An arginine standing among greasy neighbors is the most distinctive residue of this site, which lies on an anti-sigma factor antagonist from Bacteroidota. Proteins of this family bind anti-sigma factors and so help to free sigma factors for transcription. The binder is a small helical protein of 89 residues. No measured binding data enter this account; every structure and every effect in it is computed.

Target sequence: MNIAFSIIRSENPIIISIDGRLDAINADSFETAIHDYLSQKTDNLVFDLEKLAYISSAGIRVFLLLINKLEASKKKIGIINPDEMVKEIIEISGLKDYMPVFANMEEAIVSFKSI

Starting binder sequence: MSEEEEEEEEEEEDEKIIDEIMDQIIEVKMELKKSKGDEEAQDRLFDRMLNLLQEAMKLLDRHEELKIIRAVFERFFMFAEAYRRLRSQ

The predicted pose of the binder on its target:
Amino acid sequence: MNIAFSIIRSENPIIISIDGRLDAINADSFETAIHDYLSQKTDNLVFDLEKLAYISSAGIRVFLLLINKLEASKKKIGIINPDEMVKEIIEISGLKDYMPVFANMEEAIVSFKSI
Amino acid sequence: MSEEEEEEEEEEEDEKIIDEIMDQIIEVKMELKKSKGDEEAQDRLFDRMLNLLQEAMKLLDRHEELKIIRAVFERFFMFAEAYRRLRSQ
Repeated sequence: MNIAFSIIRSENPIIISIDGRLDAINADSFETAIHDYLSQKTDNLVFDLEKLAYISSAGIRVFLLLINKLEASKKKIGIINPDEMVKEIIEISGLKDYMPVFANMEEAIVSFKSI
Repeated sequence: MSEEEEEEEEEEEDEKIIDEIMDQIIEVKMELKKSKGDEEAQDRLFDRMLNLLQEAMKLLDRHEELKIIRAVFERFFMFAEAYRRLRSQ
């Protein structure tokens, strides 16, 4: 409802832009939508958070569960463009240990390509 | 109601509680950053964080599917416990 995502890049890494607020109201439906997309093609994943205004602990849980799921397929998740508040929450919550923050889309793409 | 449906409902309720505890842990950690230099406030905040983590890990012990969340909380717990030991010397 207060969240949407769009596919910016559909191949390694898949880049998804998140627009709005990721909170307890929409976290489960967001998780389902991401899983539905990934069931068609699983790959390394980057979230573009430029338009993400807010993330709650429910959103943090969704990211942690996605990390765990992708690890089973030896795929990883990264982040670009969080604002200062969202970046601080990512650091405080411990997500940064599992989900690196890249400076920009180009750096993320280079980092996830094999050779 | 089937056993499978009862387990799903219990998991959803525990997830809500775990999410609420994580929100509180994030608030405590933000307060810890703002209270640097105030040892009495730091001690209280770390004690509160340890209590929250103990409560959450009891719930997480029942949910293997949430083990990555448990691992995150366990690292926070070990760090906070180490702080408390140093402060009590």

The arginine is target Arg61. Around it lie target Ser57, Ala58, Ile60 and Leu64, with Ile89 and Ile92 on a neighboring helix and Asp28, Glu88 and Asp97 adding negative charge. In the starting model, binder helix 1 brings Glu15 and Asp19 to Arg61, Asp23 to Ser57, Ile26, Lys29 and Met30 to Ile92, and Lys33 to Glu88. Binder helix 3 lays Ile68, Ile69 and Val72 along Leu64, with Phe76 against Ser93.

The first design changes Val72 to Met and Phe76 to Trp, both on binder helix 3. The predicted effect is positive, and both edits enter the running best. Val72 touches target Leu64 and Tyr98; Met72 keeps only Leu64, while Trp76 stays against Ser93 as Phe76 did. Elsewhere, binder Met22 gains target Ile60 and binder Arg75 hydrogen-bonds to Tyr98. Larger nonpolar side chains may suit this face, though the two edits are not separated.

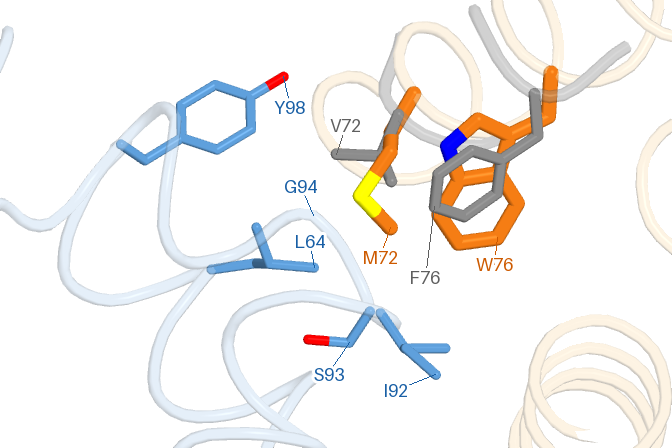
Close-up of Val72 to Met and Phe76 to Trp, with the old side chains gray, the new ones orange and target residues Leu64, Ile92, Ser93, Gly94 and Tyr98 blue. These views use one predicted model apiece and draw its polar contacts as dashes; the text follows the consensus of the predictions, so the two can differ.

Next, Glu12 becomes Lys and Met22 becomes His on binder helix 1. The calculation strongly disfavors this design, so the running best stands. Met22 rests on target Ser57 and Ile60; His22 keeps Ser57 alone. Lys12 only grazes Asp28, and as the binder shifts, Glu15 no longer meets Arg61. A likely reason is that the more polar His serves Ile60 poorly, but the Lys cannot be excluded as a cause.

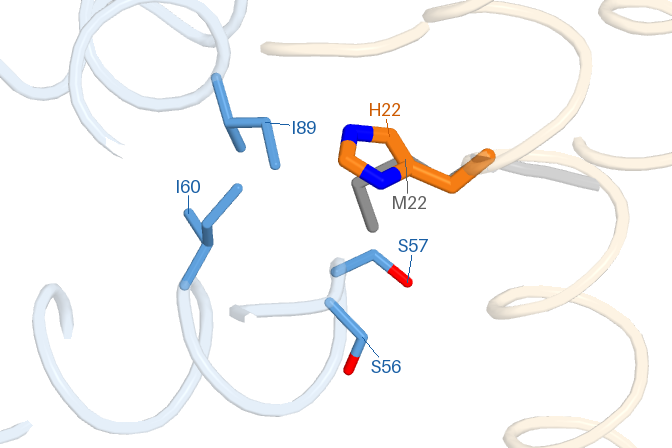
Close-up of Met22 to His, the old binder laid onto the new pose, with target residues Ser56, Ser57, Ile60 and Ile89.

Four edits on helix 3 come together in the following design: Ile68 to Leu, Ile69 to Val, Met72 to Lys and Arg75 to His. The predicted effect is strongly negative, and none is kept. Leu68 holds all of Ile68's contacts, to target Leu64, Ile67, Asn68 and Tyr98. Val69 keeps Leu64 but not Arg61. Lys72 trades Leu64 for Gly94 and a salt bridge with Asp97, and His75 lacks Arg75's hydrogen bond to Tyr98. Perhaps the new charge pair does not repay the lost nonpolar contact; the bundle leaves this open.

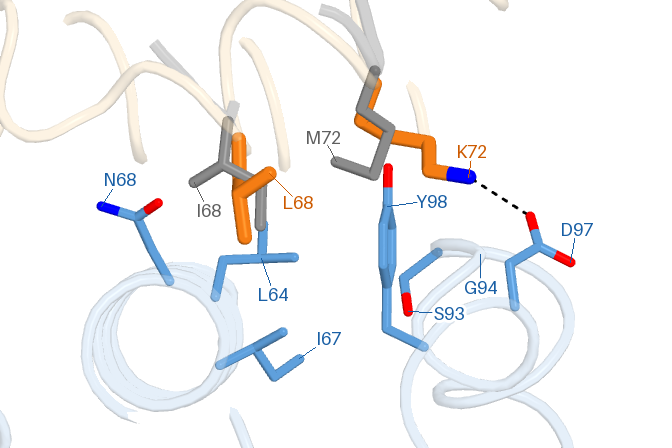
Close-up of Ile68 to Leu and Met72 to Lys, with target residues Leu64, Ile67, Asn68, Ser93, Gly94, Asp97 and Tyr98.

Glu15 to Leu, on helix 1, is then paired with Met72 to Asn, on helix 3. This design is disfavored by the calculation, and the running best is unchanged. Glu15 forms a salt bridge with target Arg61, though it also sits near the like charge of Asp28. Leu15 rests on Ala58 instead, and its backbone hydrogen-bonds to Ser57. Asn72 gives up Leu64 and hydrogen-bonds to the backbone of Glu91 and Ile92. The binder shifts, and Asp19 loses its own salt bridge with Arg61 while Glu11 gains one. An uncharged Leu cannot pair with Arg61, which may contribute.

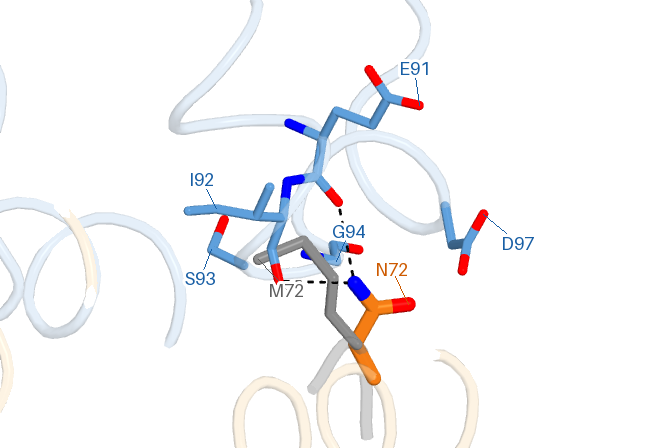
Close-up of Met72 to Asn, the old binder laid onto the new pose, with target residues Glu91, Ile92, Ser93, Gly94 and Asp97.

Two more helix 1 positions change next, Ile26 to Asp and Lys33 to Asn. The predicted effect is strongly negative, and neither edit is carried forward. In the running best, Ile26 lies lightly against target Ser57, Ile60, Ile92 and Ser93, and Lys33 pairs with Glu88. The model finds no reliable placement for the new binder, so its contacts cannot be read. A charged Asp beside isoleucines is a plausible problem, as is the loss of Lys33's positive charge.

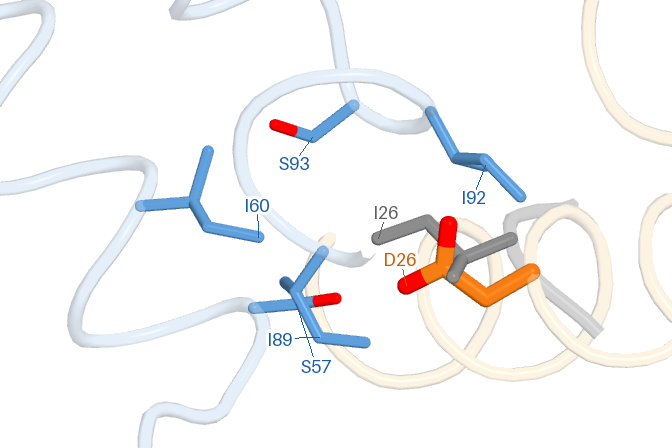
Close-up of Ile26 to Asp, the variant laid onto the earlier design's pose, with target residues Ser57, Ile60, Ile89, Ile92 and Ser93.

Helix 1 is altered more widely by Asp19 to Asn, Met22 to Gln, Lys29 to Ile and Lys33 to Phe. Strongly disfavored by the calculation, this design leaves the running best in place. Before the edits, Asp19 pairs with target Arg61, Met22 covers Ser57 and Ile60, Lys29 lies on Ile92, and Lys33 pairs with Glu88. Afterward the binding pose is again unreliable. Two charge pairs are removed at once, which may matter, but no single edit can be blamed.

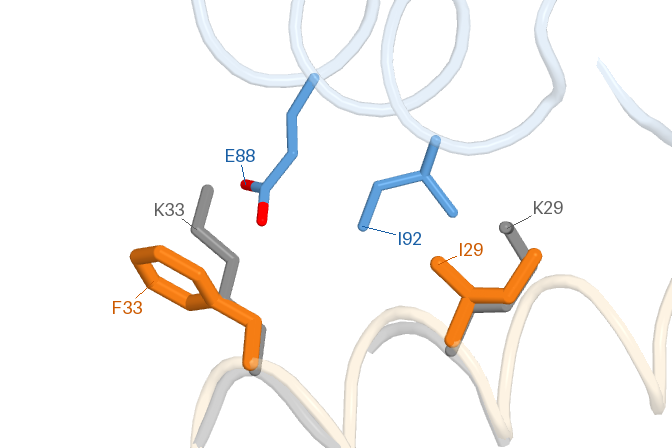
Close-up of Lys33 to Phe and Lys29 to Ile, the variant laid onto the earlier design's pose, with target residues Glu88 and Ile92.

On helix 3, Ile68 now becomes Leu and Met72 becomes Ala. The predicted effect is strongly negative, and both edits are dropped. Leu68 keeps target Leu64 and Tyr98 but not Ile67 or Asn68, and Ala72 touches Ser93 rather than Leu64. The binder also shifts, and Glu15 moves off Arg61. Ala is much smaller than Met and may leave Leu64 poorly covered, although Leu68 changes alongside it.

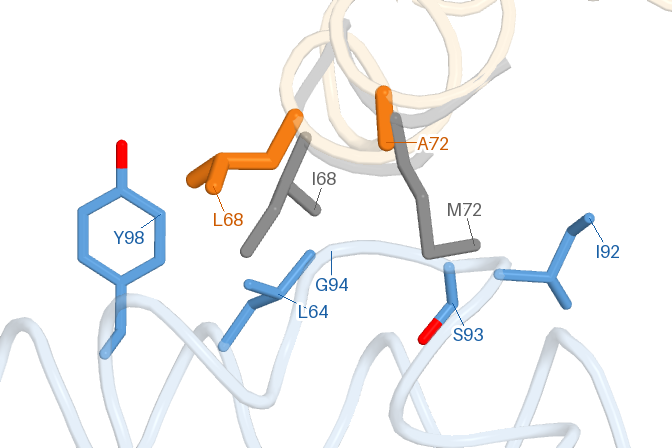
Close-up of Ile68 to Leu and Met72 to Ala, the old binder laid onto the new pose, with target residues Leu64, Ile92, Ser93, Gly94 and Tyr98.

Met30 to Phe, on helix 1, is combined with Ile69 to Val, on helix 3. The calculation favors this design, and both edits join the running best. Met30 meets target Ile92 alone, whereas Phe30 reaches Glu88, Ile89 and Ile92. Val69 keeps Leu64 while giving up Arg61. The broad aromatic ring probably suits the isoleucine pair, but the share due to Val69 is unknown.

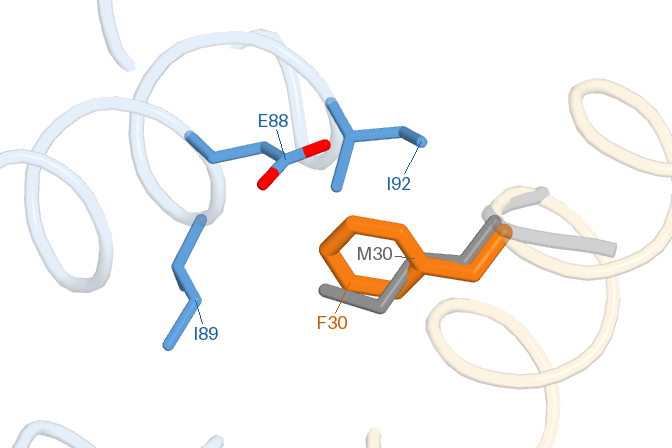
Close-up of Met30 to Phe, with target residues Glu88, Ile89 and Ile92.

The next design takes Met22 to Asn on helix 1 and Ile68 to His on helix 3. Its predicted effect is strongly negative, so the running best stays. Asn22 hydrogen-bonds to target Ser57 but leaves Ile60. His68 keeps all of Ile68's neighbors and adds a hydrogen bond to Glu71, yet Trp76 loses Ser93. The added polar contacts do not rescue the design, perhaps because both edits put polar groups against nonpolar surface.

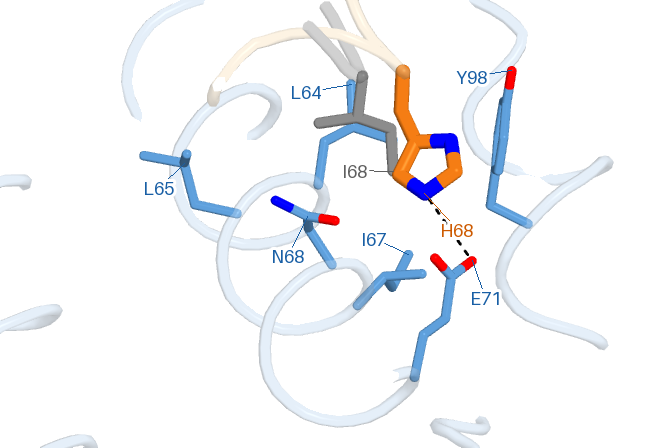
Close-up of Ile68 to His, with target residues Leu64, Leu65, Ile67, Asn68, Glu71 and Tyr98.

Asp23 to Ser and Phe30 to Tyr follow, both on helix 1. The predicted effect is close to nil, and the running best is retained. Asp23 hydrogen-bonds to target Ser57 through both side chain and backbone; Ser23 makes only slight contact there. Tyr30 keeps Glu88 and Ile92 but not Ile89. Tyr preserves the aromatic ring, which may be why so little changes.

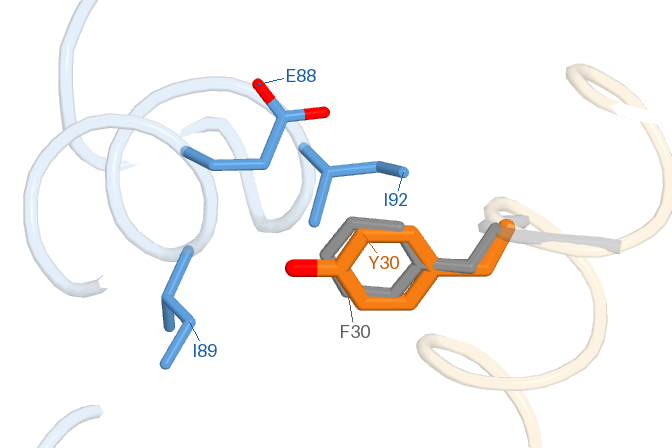
Close-up of Phe30 to Tyr, with target residues Glu88, Ile89 and Ile92.

The same Asp23 to Ser edit returns, this time with Phe30 to Asn. The calculation strongly disfavors the pair, and neither edit is kept. No dependable pose emerges, so the fate of Phe30's contacts with target Glu88, Ile89 and Ile92 is unknown. Since Ser23 is common to this design and the last, the gap between them comes from Asn in place of Tyr. Asn is small and polar and has no ring to cover the isoleucines.

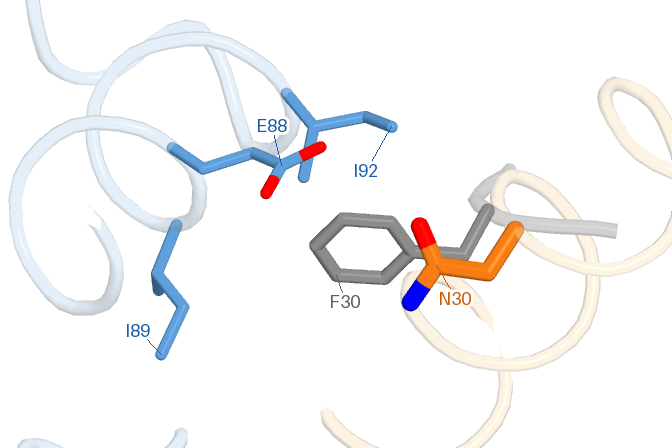
Close-up of Phe30 to Asn, the variant laid onto the earlier design's pose, with target residues Glu88, Ile89 and Ile92.

Helix 1 takes Met22 to Ser while helix 3 takes Lys67 to Leu. This design is disfavored by the calculation, and the running best holds. Met22 covers target Ser57 and Ile60; Ser22 hydrogen-bonds to Ser57 but loses Ile60. Lys67 has only a marginal contact with Asn68, and Leu67 has none that lasts. The likelier cause is Ser22, too short and polar to replace Met on Ile60.

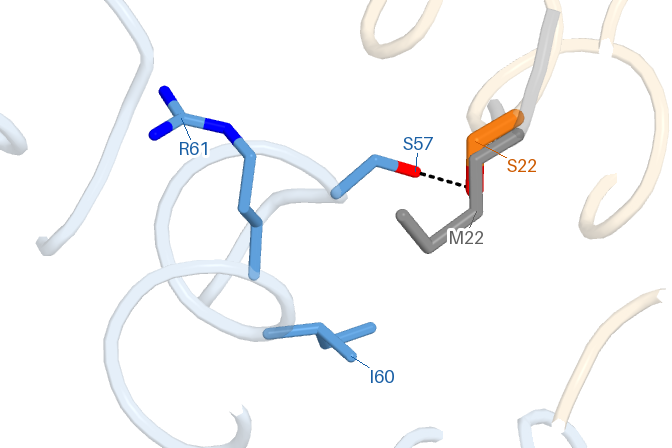
Close-up of Met22 to Ser, with target residues Ser57, Ile60 and Arg61.

Glu15 to Tyr and Ile26 to Asn are tried together on helix 1. The predicted effect is strongly negative, and both are set aside. Tyr15 still lies against target Arg61 but has no charge to pair with it. Asn26 remains on Ser93, as Ile26 was, while Phe30 loses Ile89. The missing salt bridge may explain part of the result.

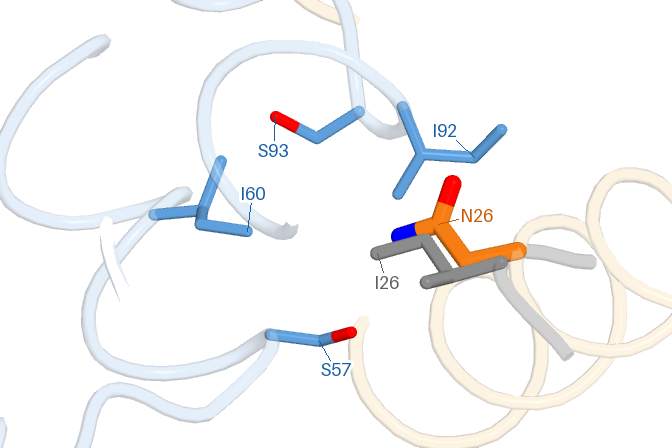
Close-up of Ile26 to Asn, with target residues Ser57, Ile60, Ile92 and Ser93.

A broader design changes Asp19 to Thr and Lys29 to Gln on helix 1, and Lys67 to Gln and Ile68 to Tyr on helix 3. It is strongly disfavored by the calculation, and nothing is carried forward. Thr19 replaces a salt bridge to target Arg61 with a hydrogen bond, and Glu15 no longer touches that arginine. Gln29 stays on Ile92, Gln67 hydrogen-bonds to Asn68, and Tyr68 gains a hydrogen bond to Glu71. Weaker charge pairing at Arg61 may outweigh these gains.

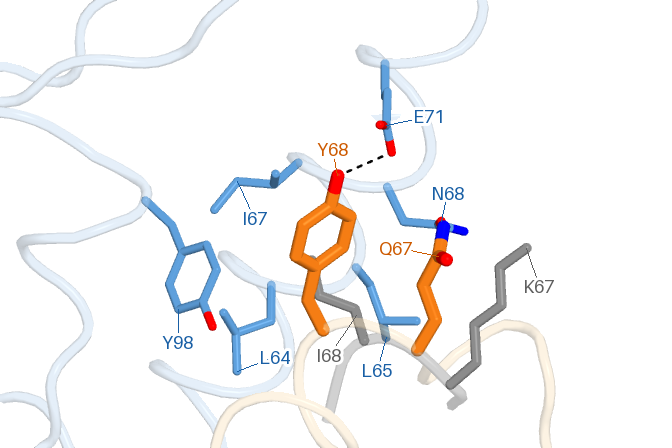
Close-up of Ile68 to Tyr and Lys67 to Gln, with target residues Leu64, Leu65, Ile67, Asn68, Glu71 and Tyr98.

Lys29 to Arg and Lys33 to Ile come next on helix 1. The predicted effect is negative, and the running best does not change. Arg29 keeps target Ile92 and adds a hydrogen bond to its backbone. Ile33 also meets Ile92, but the salt bridge between Lys33 and Glu88 is gone, and Phe30 loses Ile89. The lost charge pair is a reasonable suspect.

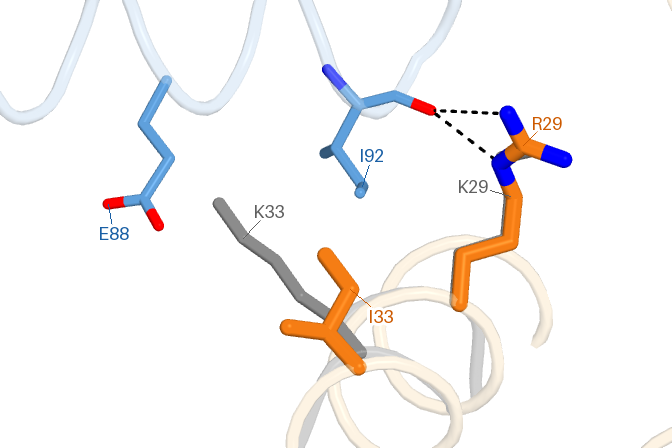
Close-up of Lys29 to Arg and Lys33 to Ile, with target residues Glu88 and Ile92.

Glu15 to Ser, on helix 1, then accompanies Met72 to Asn, on helix 3. The calculation disfavors the combination, which is not adopted. Ser15 has only a faint contact with target Arg61 in place of a salt bridge. Asn72 hydrogen-bonds to the backbone of Ser93 but abandons Leu64 and Tyr98. One edit removes charge and the other nonpolar cover, so either could be responsible.

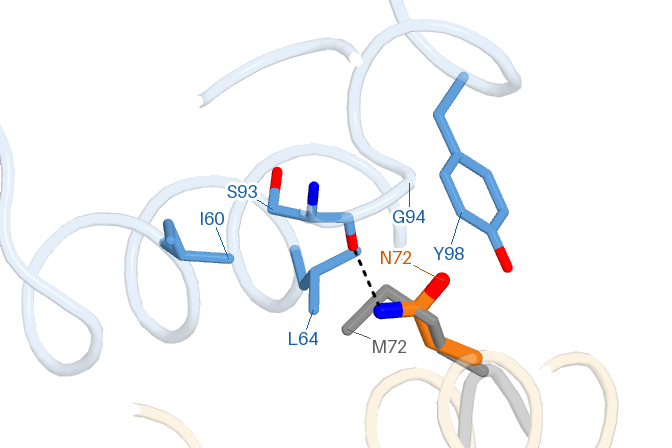
Close-up of Met72 to Asn, with target residues Ile60, Leu64, Ser93, Gly94 and Tyr98.

Glu15 to Asp and Asp23 to Tyr are the next helix 1 pair. Their predicted effect is strongly negative, and the running best remains. Asp15 retains the salt bridge with target Arg61. Tyr23, by contrast, loses Asp23's hydrogen bonds to Ser57 and makes only passing contact with it; Phe30 also leaves Ile89. The bulkier Tyr may fit poorly beside Ser57, though the shorter Asp15 could also play a part.

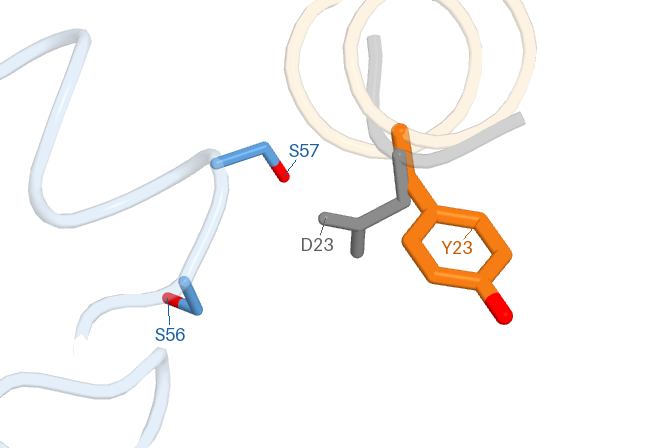
Close-up of Asp23 to Tyr, with target residues Ser56 and Ser57.

Four scattered edits make up another design: Glu11 to Leu on helix 1, Lys58 to Pro on helix 2, and Lys67 to Tyr and Phe79 to Glu on helix 3. The predicted effect is positive, and all four enter the running best. Only position 67 is near the target, and Tyr67 touches Asn68 as slightly as Lys67 did. Binder Leu66 even loses target Leu65. The contacts do not explain the gain.

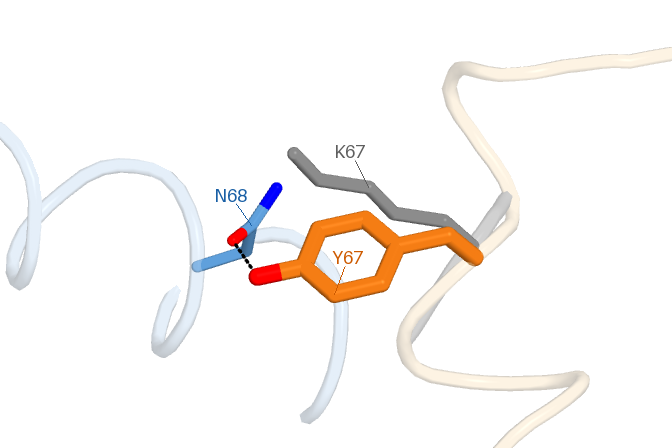
Close-up of Lys67 to Tyr, with target residue Asn68.

Leu53 to Ala on helix 2 is joined by Ile68 to Leu on helix 3. The calculation rates this design about level with the running best, which is kept. Position 53 has no lasting target contact before or after. Leu68 keeps target Leu64, Ile67, Asn68 and Tyr98, and Tyr67 gains a hydrogen bond to Glu71. Leu and Ile are similar in size and polarity, which fits the small effect.

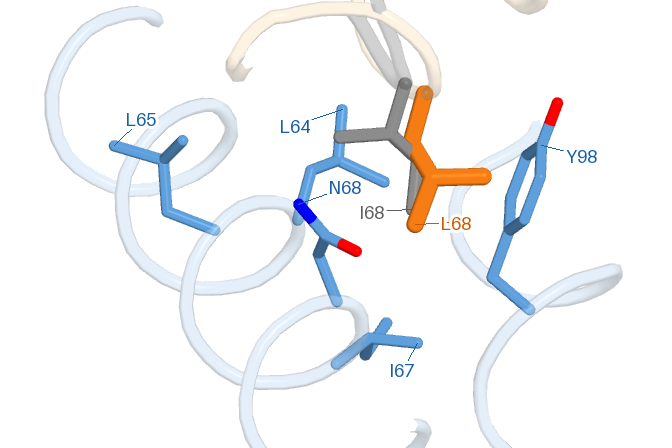
Close-up of Ile68 to Leu, with target residues Leu64, Leu65, Ile67, Asn68 and Tyr98.

The overall best is therefore the running best with Leu11, Phe30, Pro58, Tyr67, Val69, Met72, Trp76 and Glu79, predicted to be far better than the starting binder.

Final binder sequence: MSEEEEEEEELEEDEKIIDEIMDQIIEVKFELKKSKGDEEAQDRLFDRMLNLLQEAMPLLDRHEELYIVRAMFERWFMEAEAYRRLRSQ

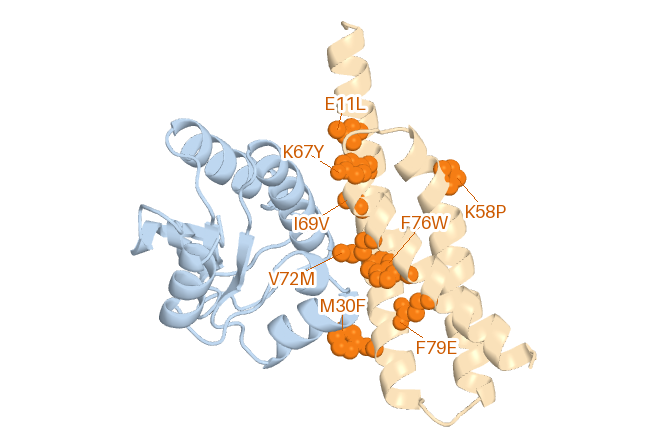
The whole final complex, with the target pale blue, the binder pale orange and the side chains that differ from the start as orange spheres.

On helix 1, the predictions favor acidic side chains at binder positions 15 and 19, facing target Arg61. Every replacement there comes with a negative effect, even Asp for Glu at 15, but always in company with other edits. Position 22 favors Met over Ser, Asn, Gln or His, consistent with a need for nonpolar cover on target Ile60. Position 23 tolerates Ser beside Tyr30, whereas Tyr at 23 appears only in a strongly disfavored pair. Position 26 seems to want Ile rather than Asp or Asn. Position 30 wants an aromatic ring: Phe or Tyr serves, and Asn is the clearest thing to avoid. Keeping Lys at 33, opposite target Glu88, is also favored, as is Lys at 29, with less certainty.

On helix 3, position 68 accepts Ile or Leu against target Leu64 and Tyr98, while His and Tyr occur only in disfavored combinations. Met is the favored choice at 72, over Lys, Asn or Ala, and Val at 69 and Trp at 76 belong to favored designs. Overall, the predictions favor acids at Arg61 and nonpolar cover along Ile60, Leu64, Ile89 and Ile92, and they warn against trading that cover for new hydrogen bonds.